User: A leucine sits amid aspartates and glutamates on a helical face of my target, a bacterial chorismate mutase domain-containing protein.

Target: MTLVDIKEQLELVDQQIIKLLEERMHICAGQNLDADEEIEMLSLWLEEAAEKGLDDAKMEKIAKFVIAMCRGTSE

Starting binder: NDPTHKELAEEIKKNHPELLEKSFEEKVEMLKNGEISMYEFHVIEALIIYNMSDEEIEEKYKEYVKKNPSLKKFITHLFKRALHVAKKLKAQ

Predicted structure:
């Protein structure tokens, strides 16, 4: 696999990540999840990440941004 | 770079021993307020259970769930992670 082939595969993966984030935003639109529900979602993210051998600390940061982005702000 | 479990455990024991005396409910409030991360919570709980028997750990798990039934899934994940971290710290 060449470097060009790797970059093309990453572009496709990144596009899918962005589509899933958009879908998550649509699911959450108009919903008011409470802090306990968000803690359970964050906990699930980290359990899944640990099972896959992903970095817990970095995944927590990613999950918090995703959850916050999908919560929607008054702005 | 983020600290390892070992580095964070040593920092907590040395510089923040009061975290080991906080209740589960106090730590949940700290988590909600951004005062600790979930990663830090896992290490704190690992240190709390570090010297407990399996029976003592199970009793503590049941106590947390009884007092906080809406957080049962989180408490289950927390104890799985805390056990993993405690075993990892003991293996060093």

How do they meet?

Model: Mainly through binder helices 3, 4 and 6. Every structure and outcome here comes from computation rather than measurement. Residues belong to the binder unless marked as the target's, and each mutant is built on and compared with the incumbent, the best design so far.

User: What do M38L, L71K and K80R do?

Model: Predicted affinity rises, and this mutant becomes the incumbent. Loop residue K71 forms a salt bridge with target D36, where leucine only rested against it. L38 and R80 keep their predecessors' contacts, so the new charge pair is a plausible cause, though it is not isolated.

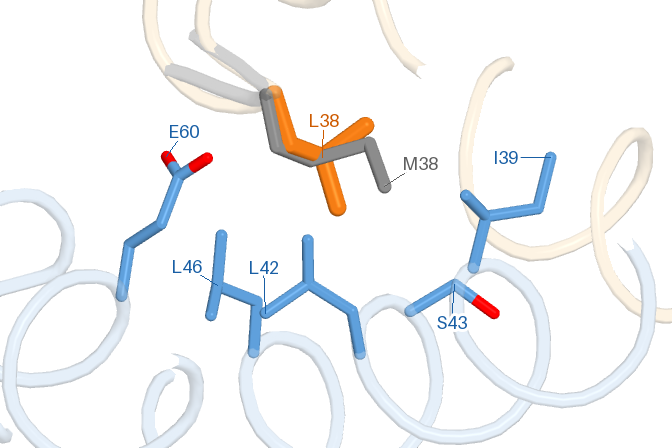
M38L near target L42, S43 and L46, with the old side chain gray, the new orange and target residues blue. Each close-up shows one of several predicted models, with close polar atoms joined by dashes; the description keeps to bonds found in a majority of the models.

User: What about K71L, R80K and R81A?

Model: The modelled interaction gets weaker. L71 gives up the bridge to target D36, and A81 loses arginine's contacts with target A50 and D56. K80 adds a bridge to target E51, apparently too little compensation.

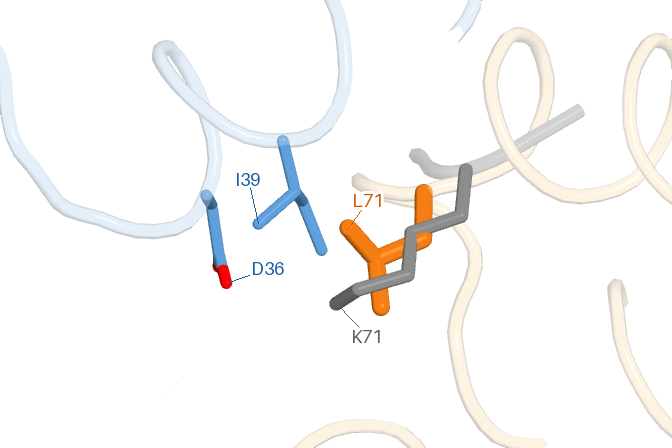
K71L beside target D36 and I39.

User: And Y39F with K71R?

Model: This mutant scores below the incumbent. F39 still meets target D56, A57 and E60, and R71 still pairs with target D36, so the contacts leave the decline unexplained.

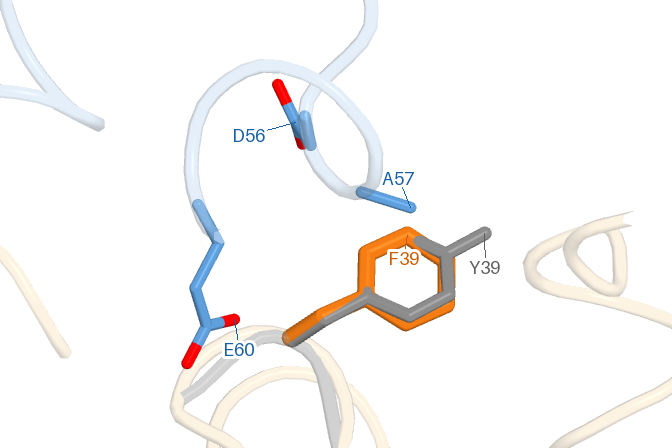
Y39F beside target D56, A57 and E60.

User: How do L38M, Y39R and F79M fare?

Model: Predicted affinity increases, and all three carry forward. On helix 4, R39 keeps tyrosine's contacts and adds a salt bridge to target D56, which also gains a hydrogen bond from H5. Satisfying that carboxylate probably helps. M38 covers the same patch as leucine, and M79 has no steady target contact.

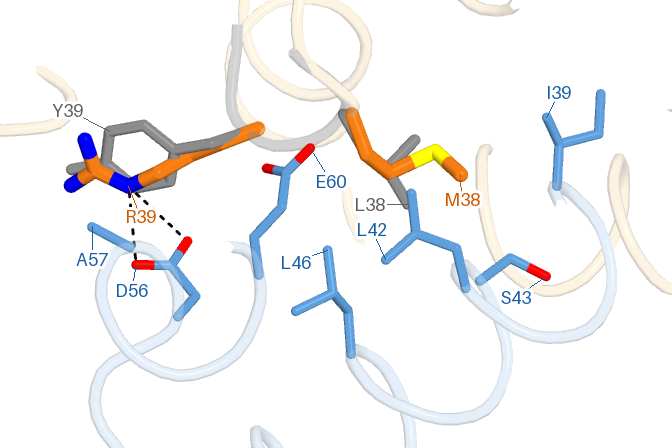
L38M and Y39R near target L42, L46, D56 and E60.

User: What happens with K71Y and R81F?

Model: Predicted affinity falls sharply. Y71 replaces the salt bridge to target D36 with a hydrogen bond, while F81 spreads from target A50 onto L46 and E47. Removing two positive charges from this acidic interface may outweigh the extra packing.

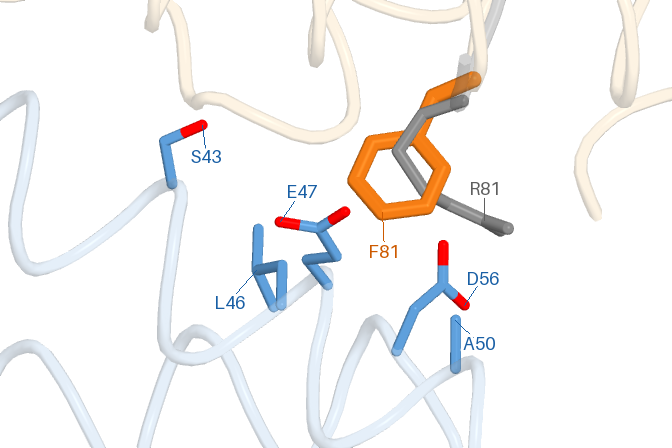
R81F near target L46, E47 and A50.

User: And K71T with R81E?

Model: The mutant is predicted to bind far more weakly. T71 loses target D36, and E81 only grazes target A50. The new carboxylate probably suits its acidic surroundings poorly.

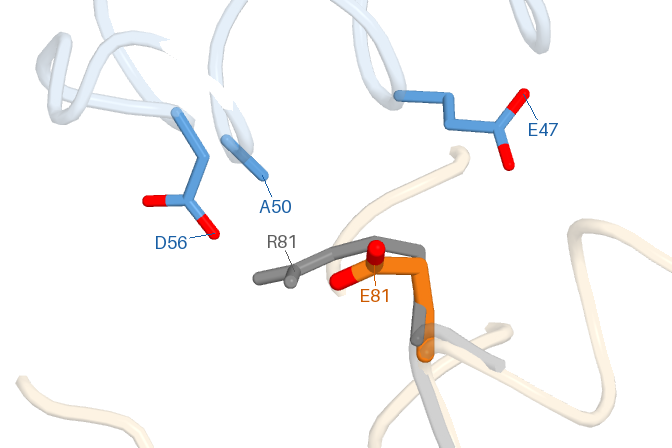
R81E near target E47, A50 and D56.

User: What do M38E and R39M give?

Model: The modelled interaction gets much weaker. E38 gains a hydrogen bond to target S43 but sets a charge against the target's L42 and L46, where shedding water is likely costly. M39 also loses the bridge to target D56.

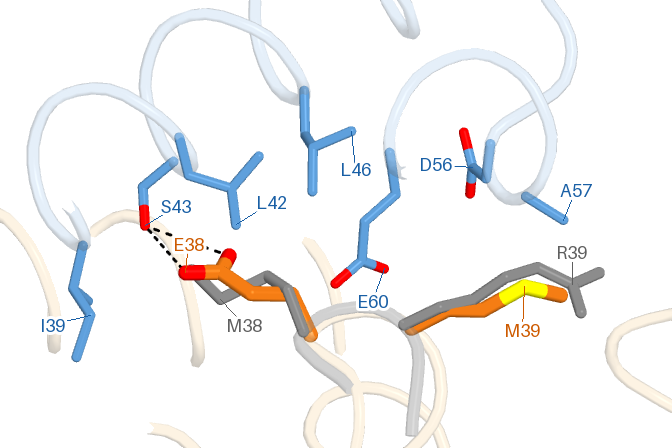
M38E and R39M near target L42, S43, L46 and D56.

User: How about N51D, Y61K and R81Y?

Model: Predicted affinity decreases greatly. Y81 keeps target A50 and adds a hydrogen bond to target D56, while H77 trades packing against target S43 and L44 for a hydrogen bond to target E47. Positions 51 and 61 have no steady target contact, so any effect there is probably indirect. The cause remains unresolved.

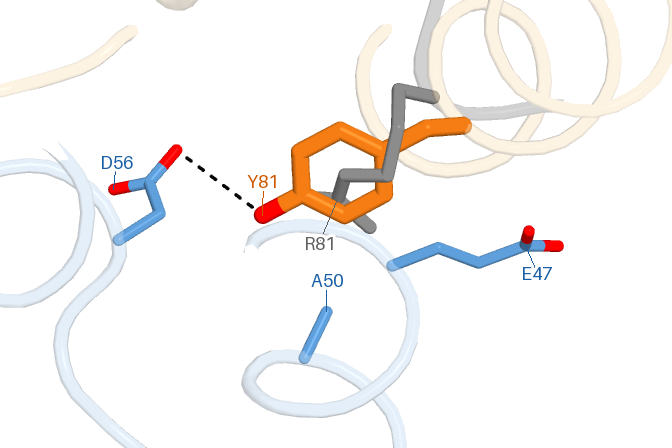
R81Y near target E47, A50 and D56.

User: What of R39F, K73R and F74M?

Model: This mutant scores far below the incumbent. R73 gains a salt bridge to target E40, but F39 loses the one to target D56. Position 74 shifts from target S43 toward the target's D36 and I39, possibly changing how helix 6 sits.

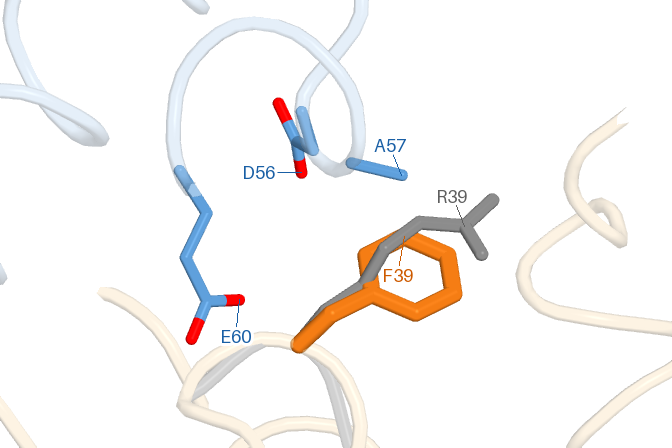
R39F beside target D56, A57 and E60.

User: And D2A, L31F and K71R?

Model: Predicted affinity falls steeply. A2 cannot make aspartate's salt bridges to target K58 and K61, a likely cost. F31 reaches beyond target I39 to the target's L42 and K64, and R71 keeps the bridge to target D36, yet the combination still suffers.

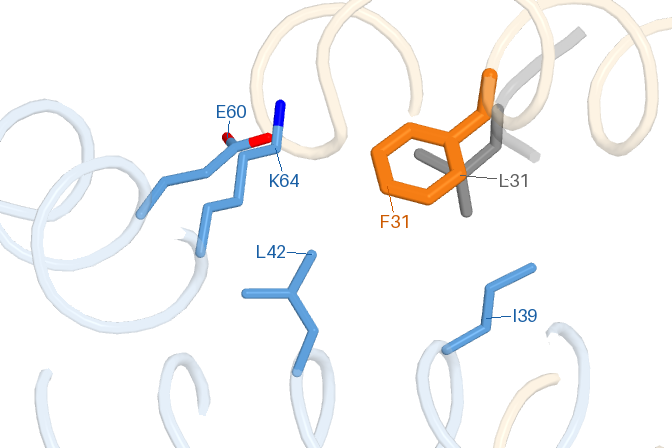
L31F near target I39, L42 and K64.

User: What follows from L31V, M38L and R81F?

Model: The mutant is predicted to bind much more weakly. V31 and L38 keep their partners, and F81 adds contact with target D56 but cannot hydrogen-bond to it. H77 again exchanges packing at target S43 and L44 for a bond to target E47. These shifts do not clearly explain so large a drop.

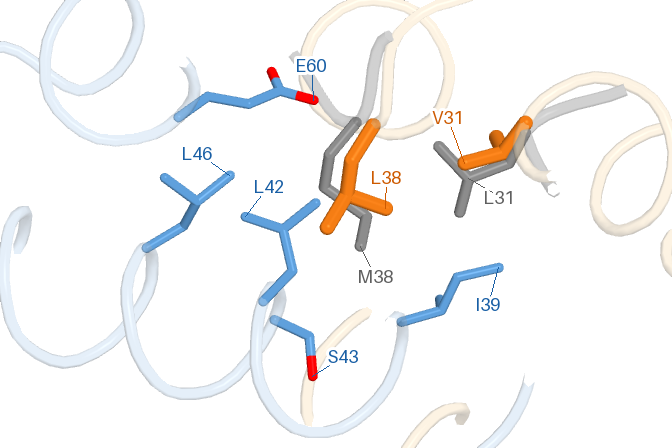
M38L and L31V near target I39, L42 and L46.

User: How do H5D, E45Q and R80K compare?

Model: Predicted affinity decreases. On helix 1, D5 replaces a hydrogen bond to target D56 with a nearby negative charge, suggesting repulsion. K80 preserves the bridge to target E47, and position 45 has no steady partner on the target.

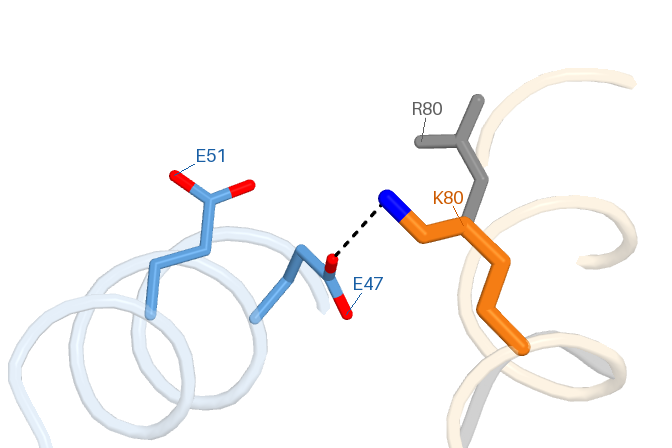
R80K beside target E47 and E51.

User: And M38D with H77T?

Model: The modelled interaction gets far weaker. D38 bridges to target K64 but loses the target's S43 and L46 and sits near the like charge of target E60. T77 leaves target S43 and E47 for target E40. As with glutamate, an acid at 38 seems ill suited to this leucine patch.

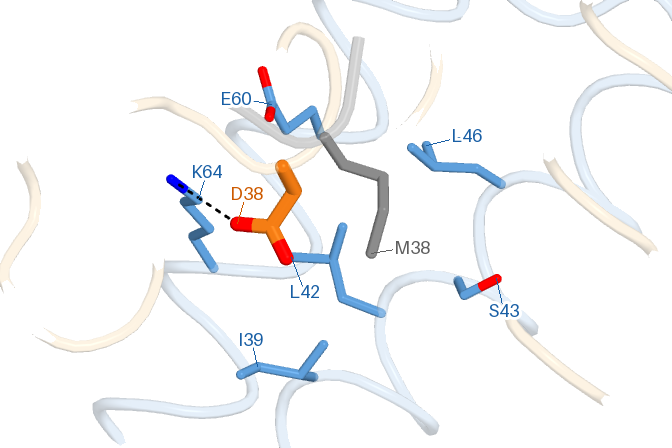
M38D near target L42, L46, E60 and K64.

User: What about S37R, K73R and F74T?

Model: This mutant scores below the incumbent. R73 bridges to target E40, and position 37 stays peripheral. T74 only brushes the surface around target S43, where phenylalanine rested, so losing the ring may cost more than the bridge returns.

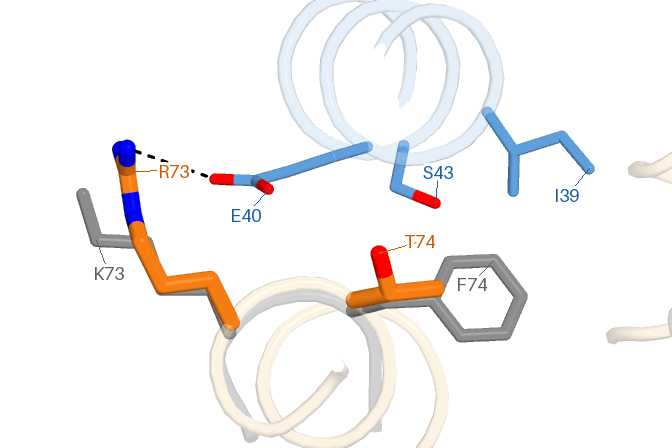
F74T and K73R near target I39, E40 and S43.

User: What do H42G and R81Y do?

Model: The modelled interaction gets stronger, and this mutant becomes the incumbent. G42 gives up histidine's contact with target L46. Where arginine touched only target A50, Y81 lies across the target's L46, E47, A50 and D56, hydrogen-bonding to the last. Tyrosine reaches less of this surface when H42 is present, so glycine may make room for the ring, although the earlier tyrosine mutant also carries other substitutions.

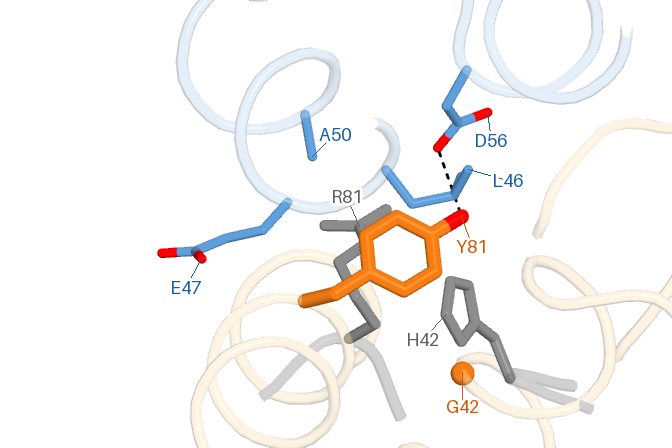
R81Y and H42G near target L46, E47, A50 and D56.

User: And H5L, K27L and I49F?

Model: Predicted affinity falls a long way. L5 loses the hydrogen bond to target D56. Positions 27 and 49 make no steady target contact but might alter the binder's own packing, since F74 and H77 both slip off target S43.

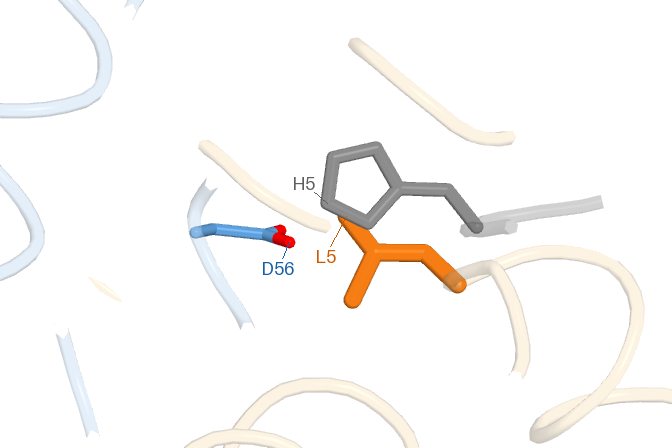
H5L beside target D56.

User: How about D2E, L31M and R39I?

Model: The mutant is predicted to bind more weakly. Isoleucine at 39 reaches target L46 but loses the bridge to target D56 and the backbone hydrogen bond to target E60. E2 keeps target K61 but drops target K58, while M31 still touches target I39. The lost polar contacts are the likely cost.

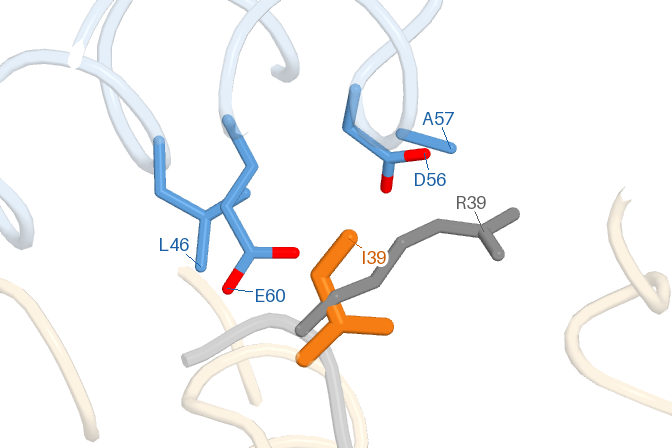
R39I near target L46, D56, A57 and E60.

User: What happens with K32M, R39N and H77F?

Model: This mutant scores far below the incumbent. Its placement on the target is too uncertain to describe new contacts. The substitutions remove side chains that bridge to target D36 and D56 and hydrogen-bond to target E47, which may explain the decline.

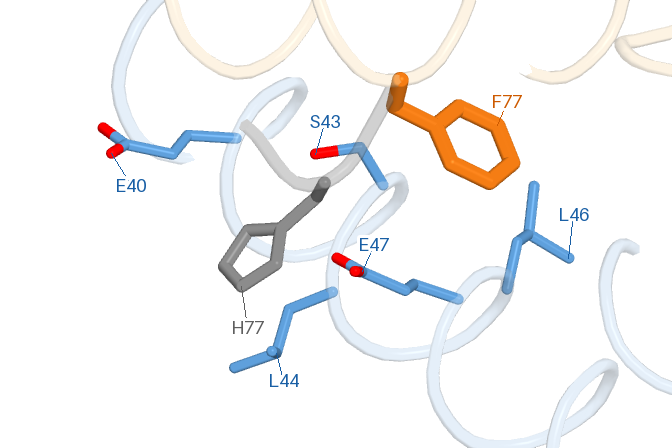
H77F with target S43, L44 and E47.

User: Which design is best overall?

Model: The one carrying Y39R, H42G, L71K, F79M, K80R and R81Y, which is predicted to bind far more tightly than the start, with a confidently modelled interface.

Its sequence: NDPTHKELAEEIKKNHPELLEKSFEEKVEMLKNGEISMREFGVIEALIIYNMSDEEIEEKYKEYVKKNPSKKKFITHLMRYALHVAKKLKAQ

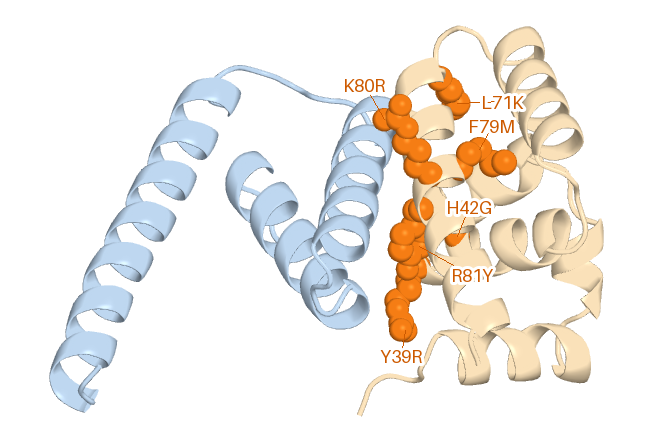
The final complex, with the target pale blue, the binder pale orange and side chains that differ from the start as orange spheres.

User: What does this target want from a binder?

Model: The predictions favor complementary charges around a nonpolar center, though substitutions come in groups, so individual roles are inferred. K32 and K71 pair with target D36, R39 with target D56, R80 with target E47, and D2 with target K58 and K61. H5 adds a hydrogen bond to target D56.

In the center, they favor nonpolar L31 and F74 against target I39, M38 against target L42 and L46, and H77 over target S43 and L44. Tyrosine at 81, accompanied by glycine at 42, offers a ring to target L46 and A50 and a hydroxyl to target D56.

They disfavor mutants with acids at 5, 38 or 81, uncharged replacements for D2, R39 or K71, or no ring at 74 or 77. An extra salt bridge does not reliably make up for disturbing those contacts.